Substitutions in a minibinder directed against a plant chitinase

The surface of the chitinase covered by the binder was largely helical, with aromatic and aliphatic side chains interspersed among charged residues and bordered by loops. The binder was a miniprotein of 66 residues folded into three helices.

Target sequence: MTNGFKTLGGNYNYGQADKAIGKDLIANLDLVATDPVVSFRTTIWFWMTPQGNKPSSHDVITGRWSPSAADTSAGRVPGYGVITNIINGGLECGHGQDDRVASRIEFYRRYSQILGVSPGDNLDCYNQRPFA

Starting binder sequence: MSEEKKKLLDKMNTVVNEALREFRDFLKSDDKEKYKKAKQDLVTVIFALYANVFPDAIEKLFKYKE

Computed backbone of the complex, before any changes:
Amino acid sequence: MTNGFKTLGGNYNYGQADKAIGKDLIANLDLVATDPVVSFRTTIWFWMTPQGNKPSSHDVITGRWSPSAADTSAGRVPGYGVITNIINGGLECGHGQDDRVASRIEFYRRYSQILGVSPGDNLDCYNQRPFA
Amino acid sequence: MSEEKKKLLDKMNTVVNEALREFRDFLKSDDKEKYKKAKQDLVTVIFALYANVFPDAIEKLFKYKE
């Protein structure tokens, strides 16, 4: 019932480099998404879609999110940490150091280093109030 | 594709393969909650890395679904 998204390289009409990167992402996500409940379509939708008072994770990473006054009061700032808050903040954020958060940061930091890019600032959500 | 973008894409594939290797045991877990958490973490990290270096490709992939 969720096959309305035919995305594996056939329907996209964009530049050669972007097309190759898109195919690579689809292939890599297929390797990860061995569970039939988790599909590429659902995953990219969640990444790209703001929900309620949560920005999209994409807007956070790309520097397009401007925190509201409520976000600032809650300690929510641009960076990898607020993405953890978007995804699982109720369990992992706002109660100080958390081993699950630290582990996720360590993966992100190490992989960023391999890729040759900065992981940026504000990597944890230890003191961010969860989104409502 | 430029040589710079090709090198960056090759590095990205190295990172993804390393991530899949490191998460392998968690992704084979019989514990449903550990499996779900590991998959969420892996997907989140992969998307964050792609969005950092190739944001236009992700945006076009999402928007072109119409």

All structures and changes in binding described here were computational predictions, not experimental observations. Each design was made from, and compared with, the baseline, meaning the best sequence up to that point. Substitutions always refer to the binder, and chitinase residues are identified as the target's.

The first design combined K5R, E22D, F54Y and E59A, and its predicted effect was negative. In helix 3, E59 had formed a hydrogen bond with target H58 and a salt bridge with target R64, neither of which alanine could supply. Y54 lost the loop's contact with target I21, and R5 found no stable partner. D22, although shorter than glutamate, preserved the interactions with target F107, R110 and Y111. The lost contacts offered a plausible explanation, but the binder also shifted, and no single cause could be assigned.

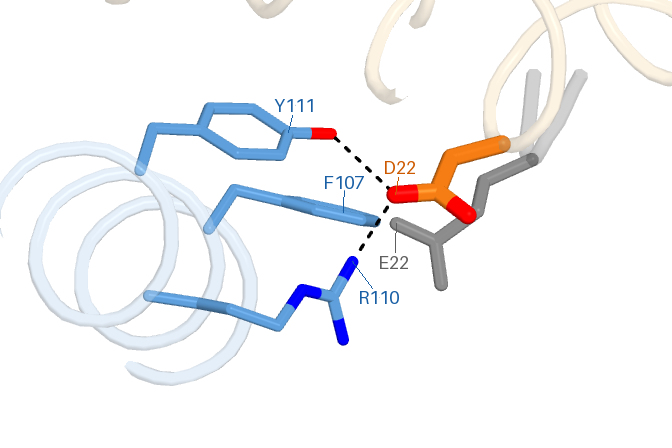
E22D beside target F107, R110 and Y111, with the old side chain in gray, the new one in orange and target residues in blue. Throughout, dashed lines are the polar contacts of just the one model drawn; some don't hold up in repeat predictions, and the text doesn't count them.

L49F, in helix 2, was predicted to be severely damaging. The leucine had nestled among target Y108, Y111 and L115. Phenylalanine kept these neighbors and reached target S112, but binder A48 lost contact with target W47 and Y108, and binder N52 lost its hydrogen bond to the backbone of target S118. The rigid ring was probably too large to let the surrounding helix sit closely.

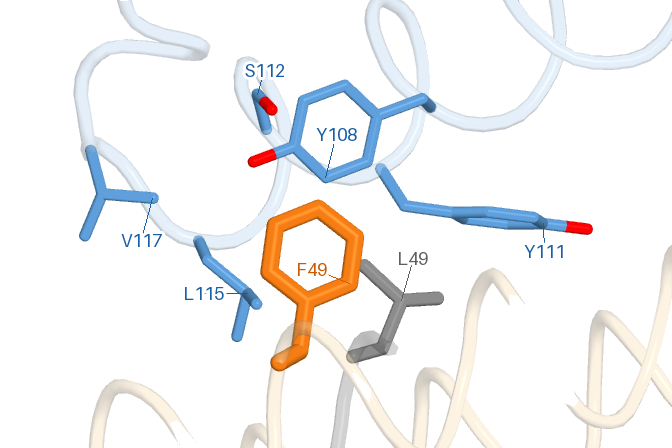
L49F among target Y108, Y111, S112, L115 and V117.

Pairing K11R with A38V had a positive predicted effect, and this design became the baseline. In helix 1, K11 had simply rested against target L115, whereas arginine also donated a hydrogen bond to that residue's backbone, a role suited to its guanidinium group. Position 38 had no persistent target contact as either alanine or valine. The new bond may have helped, although the two substitutions were not tested separately.

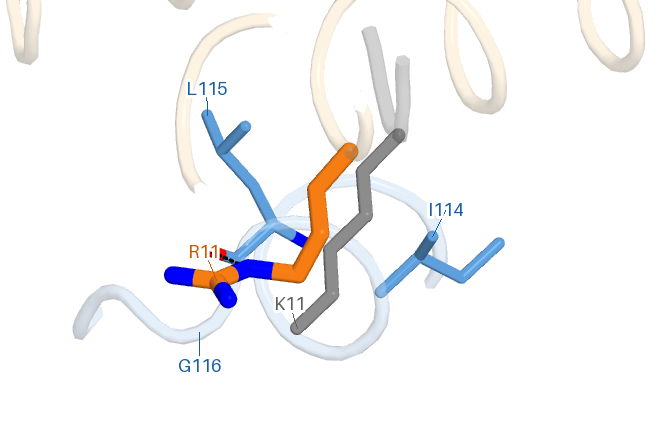
K11R near target I114, L115 and G116.

F26L was predicted to be advantageous and was also carried forward. Neither side chain at this helix 1 position made lasting contact with the target. Elsewhere, binder V38 came to lie against target F107, while binder V45 and A51 lost contact with target Y111 and I61, respectively. The benefit was presumably indirect, and the contacts did not clearly explain it.

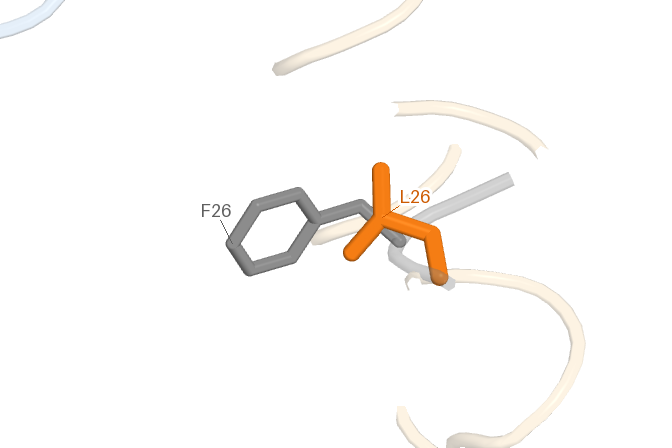
F26L, with the old binder laid onto the new pose and no target residue near enough to be drawn.

For L42Y with N52Y, both in helix 2, the predicted effect was negative. L42 had by then settled against target F107 and Y111, but tyrosine left this aromatic pair for target V32. Y52 pressed more fully against target I61 and V117 than asparagine had. Binder V38 also parted from target F107, suggesting that poorer coverage of the aromatic patch outweighed any gain at position 52.

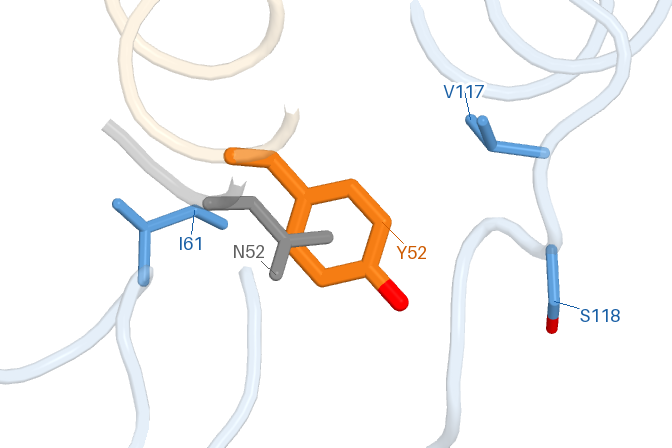
N52Y beside target I61, V117 and S118.

The combination of L8A, R11K, V45A and E66D was predicted to be damaging. A8 only grazed target L115, which leucine had covered, and the return to lysine removed the hydrogen bond to its backbone. A45 remained against target F107 and Y108 and added Y111, while position 66 stayed clear of the target. A looser hold around target L115 was one reasonable interpretation, although the smaller side chain at position 45 might also have contributed.

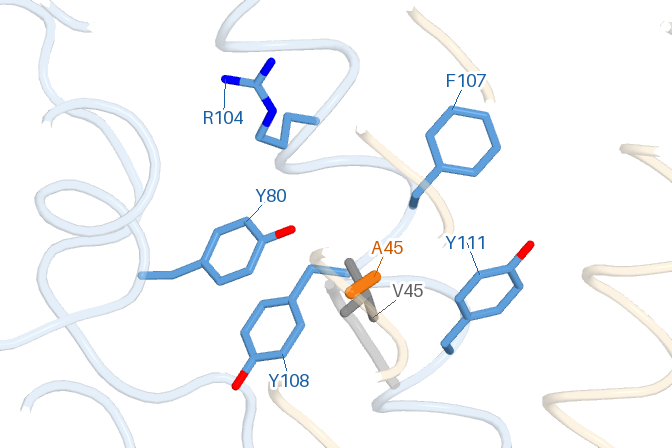
V45A among target Y80, R104, F107, Y108 and Y111.

K5R and L9I together were predicted to be tolerated, and the baseline was left unchanged. R5 formed a salt bridge with target D18, which lysine had scarcely reached, and isoleucine maintained the leucine's contact with target I21. The added charge pair brought no evident net benefit, perhaps because such pairs compete with water at the edge of an interface.

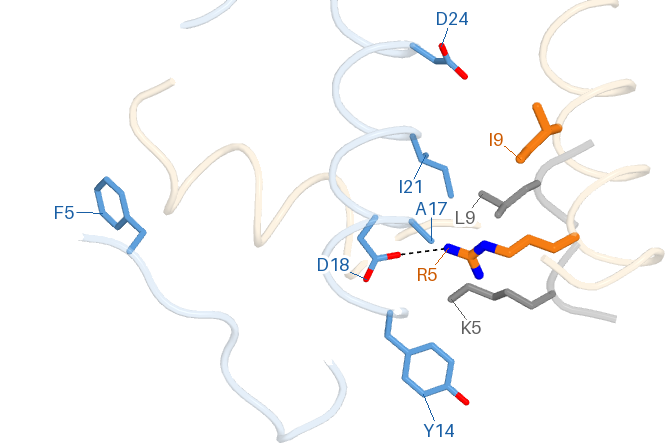
L9I and K5R near target A17, D18, I21 and D24.

A design carrying L8E, R11H, V53W and P55Y had a strongly negative predicted effect. It could not be placed reliably on the target, so its new contacts were unknown. L8, R11 and V53 had all converged on target L115, while P55 had lain lightly against target H58 and T62. Introducing a charge beside a hydrophobic residue, removing the arginine and adding bulky rings could each have disturbed the fit.

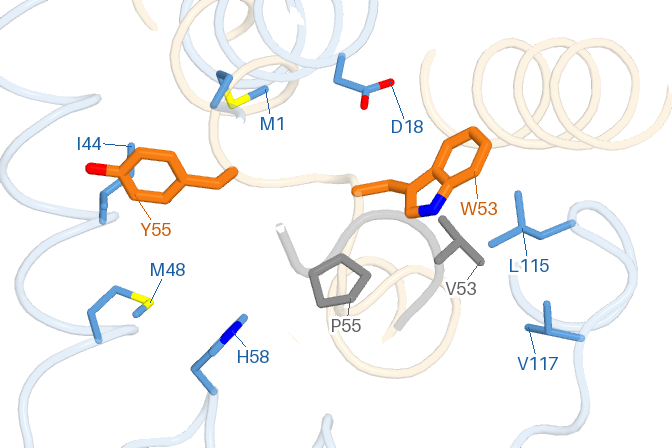
V53W and P55Y, laid onto the earlier design's pose, near target M48, H58, L115 and V117.

With K5Q and F47I, the predicted effect was neutral, and neither was retained. Q5 was as peripheral as the lysine, brushing target A17 and I21. In helix 2, F47 had contacted target T43, I44 and W47; isoleucine kept T43 and W47 and exchanged I44 for L29. In this pairing, a branched aliphatic side chain apparently served about as well as the ring.

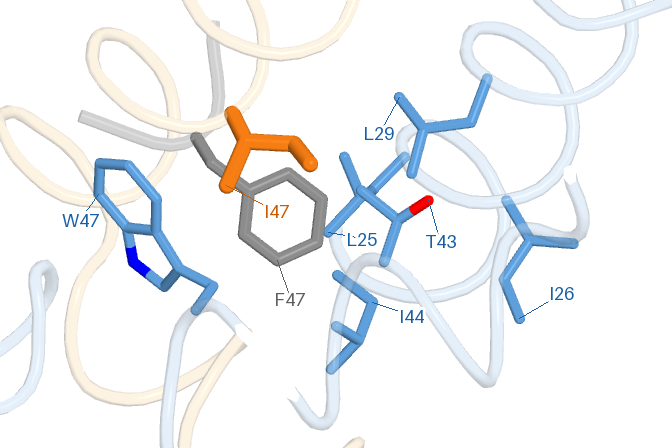
F47I beside target L29, T43, I44 and W47.

A48Q was predicted to be damaging. The alanine, in helix 2, had fitted against target W47, I61 and Y80. Glutamine gained a hydrogen bond to target Y80 but lost I61, and the binder moved, separating its L8 from target L115 and its L9 from target I21. The site seemed too confined to accept a longer polar side chain without displacing the rest of the interface.

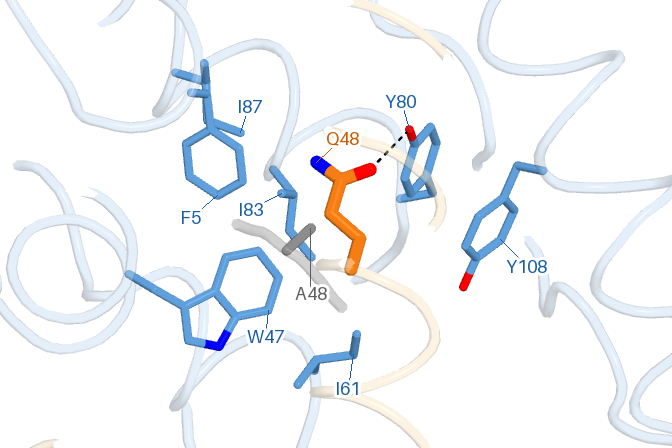
A48Q among target W47, I61, Y80 and I83.

In helix 3, K60I and L61T together had a negative predicted effect. K60 had no consistent partner in the baseline, whereas isoleucine placed a nonpolar group against the acidic target D18. T61 retained the leucine's contacts with target F40 and I44 and added I26, but brought a smaller, polar side chain to a hydrophobic patch. Either mismatch could have been costly, as could the lower helix propensity of these beta-branched residues.

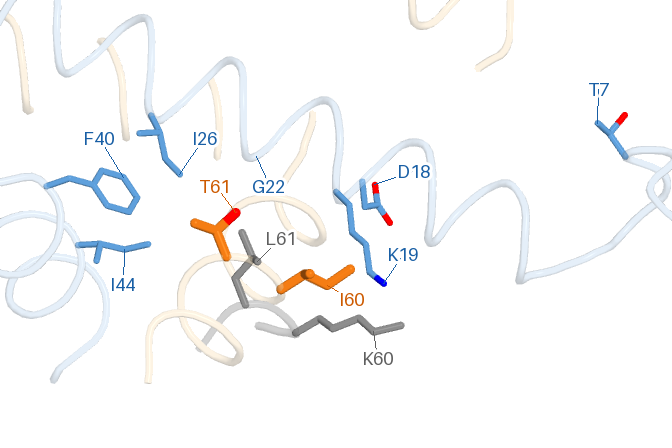
L61T and K60I near target D18, I26, F40 and I44.

The set D30G, A51S, I58M and K65Y was predicted to be advantageous, and it became the new baseline. A51 had merely leaned against target W47, while serine hydrogen-bonded to both W47 and H58 and also touched I61. K65 had hardly reached target R41; tyrosine lay against target F40 and R41, with hydrogen bonds to the backbone of F5 and, through its own backbone, to R41. M58 engaged target M48 and H58 more lightly than isoleucine had, and loop position 30 remained away from the target. S51 and Y65 were the likeliest contributors, though neither was isolated.

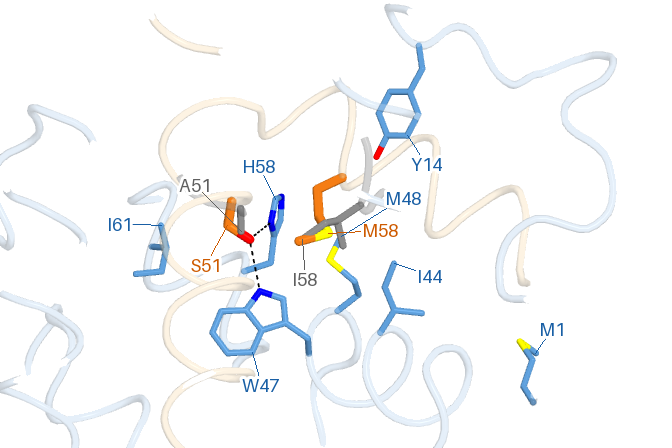
I58M and A51S near target I44, W47, M48, H58 and I61.

Introducing L9Q, A19H, L42D and Y64E produced a large negative predicted effect. D42 no longer engaged target F107 and Y111, and E64 gave up the tyrosine's contact with target F5. Q9 gained a hydrogen bond to target D24, and H19 extended the alanine's contact with target Y111 to F107, but binder R11 detached from target L115. Carboxylates are poor partners for the faces of aromatic rings, which may have accounted for part of the loss.

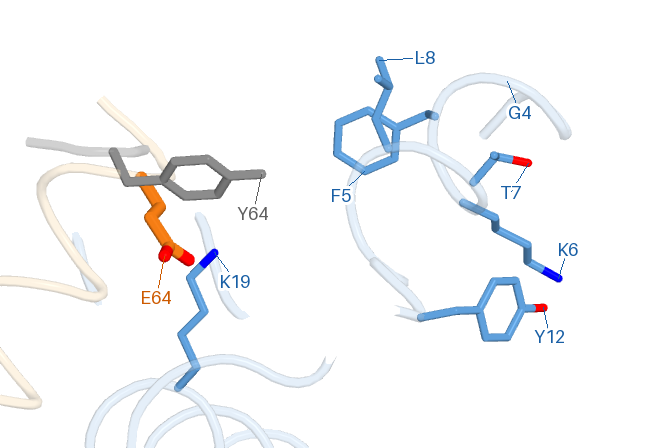
Y64E near target F5, K6, T7 and Y12.

A19S with V43L was predicted to be damaging. S19 stayed against target Y111, as alanine had, and added a hydrogen bond through its own backbone. V43 had only skimmed target L29 and T43, whereas leucine met target V32. Binder V15 lost its contact with target L115, but these modest changes did not readily explain the outcome.

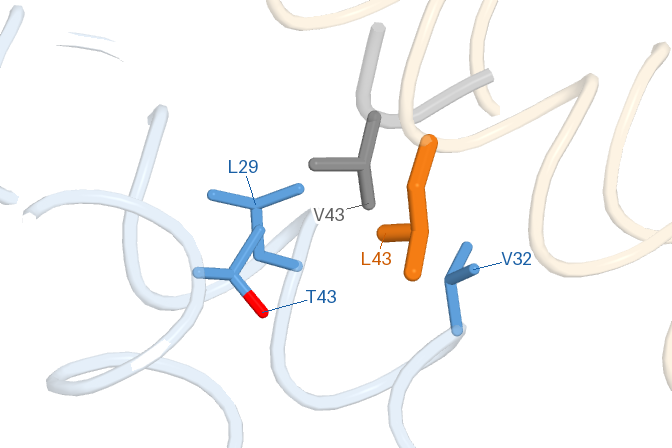
V43L near target L29, V32 and T43.

The predicted effect of L8I, K37R, V43P and S51T was negative. I8 largely withdrew from target L115, and R37 remained beside target R100 without the lysine's hydrogen bond to its backbone. T51 kept the hydrogen bond to target W47 but lost that to H58. P43 made little contact, like the valine before it, yet proline lacks a backbone amide hydrogen and may have strained helix 2. Several small penalties could thus have accumulated.

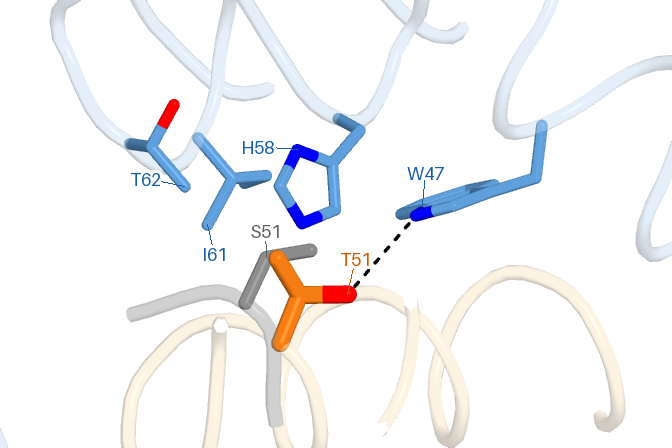
S51T beside target W47, H58, I61 and T62.

On its own, M12L in helix 1 was predicted to be damaging. Both side chains contacted target L115, but with leucine present binder V15 lost that same partner and binder L49 lost target S112. The flexible, unbranched methionine may have fitted more easily among the residues crowded around this site.

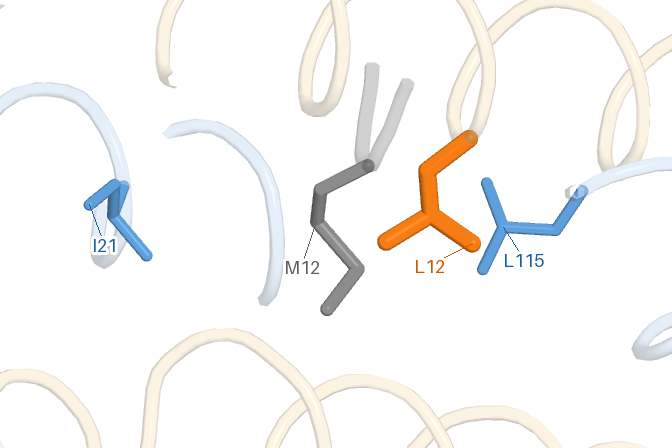
M12L near target I21 and L115.

R11F, T14S, F47M and P55E were together predicted to be highly damaging. F11 still touched target L115 but could not reproduce the arginine's hydrogen bond, and S14, lacking threonine's methyl group, almost lost target I114. M47 kept target I44 and W47 while relinquishing F40 and T43. E55 formed a salt bridge with target R64 that proline could not make, which evidently did not compensate for the other changes.

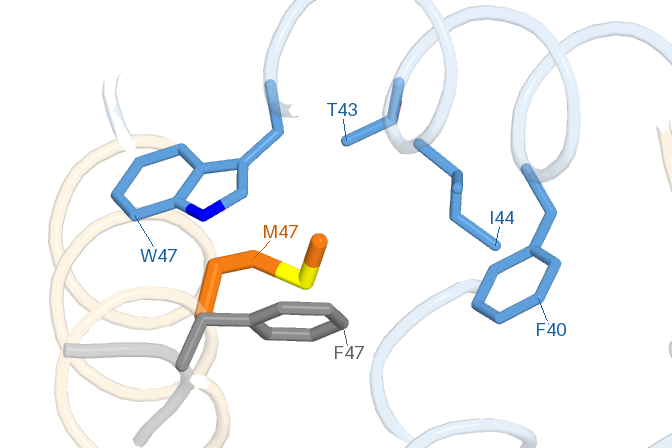
F47M among target F40, T43, I44 and W47.

Y64F, in helix 3, was predicted to be tolerated and did not replace the baseline. Tyrosine had contacted target F5, whereas phenylalanine lay against target T7. The hydroxyl group, which had formed no hydrogen bond to the target in the baseline, appeared dispensable.

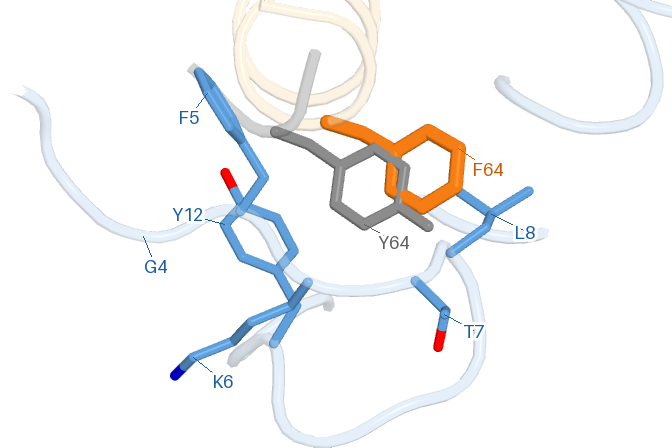
Y64F near target F5, K6, T7 and L8.

The best design overall therefore carried K11R, F26L, D30G, A38V, A51S, I58M and K65Y. It was predicted to bind far better than the starting sequence, and its interface was modelled with confidence.

Final binder sequence: MSEEKKKLLDRMNTVVNEALREFRDLLKSGDKEKYKKVKQDLVTVIFALYSNVFPDAMEKLFKYYE

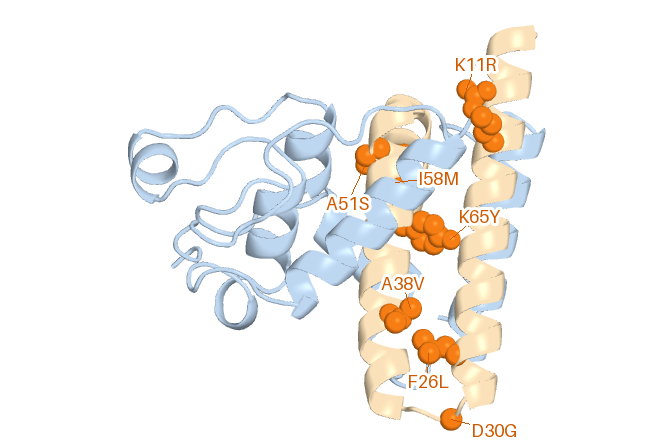
The final complex, with the target in pale blue, the binder in pale orange and side chains differing from the start as orange spheres.

Taken together, the predictions favored closely fitted hydrophobic side chains supported by well-placed hydrogen bonds. Binder L8, M12, V15, L49 and V53 surrounded target L115, with R11 bonding to its backbone, while binder V38, L42 and V45 covered the aromatic patch of target F107, Y108 and Y111. Single substitutions supported leucine over phenylalanine at position 49, methionine over leucine at 12, alanine over glutamine at 48 and, away from the interface, leucine over phenylalanine at 26. Position 47, facing target W47, accepted phenylalanine or isoleucine, and position 64 either tyrosine or phenylalanine.

Evidence from combined substitutions was less specific, but favored a small hydroxyl-bearing residue at 51 for target W47 and H58, glutamate at 59 for target H58 and R64, and leucine at 61 and tyrosine at 65 around target F40. The predictions argued against extra bulk at positions 48 and 49, charged or polar replacements for the leucines at 8, 42 and 61, proline within helix 2, and new polar contacts gained at the expense of the existing hydrophobic fit.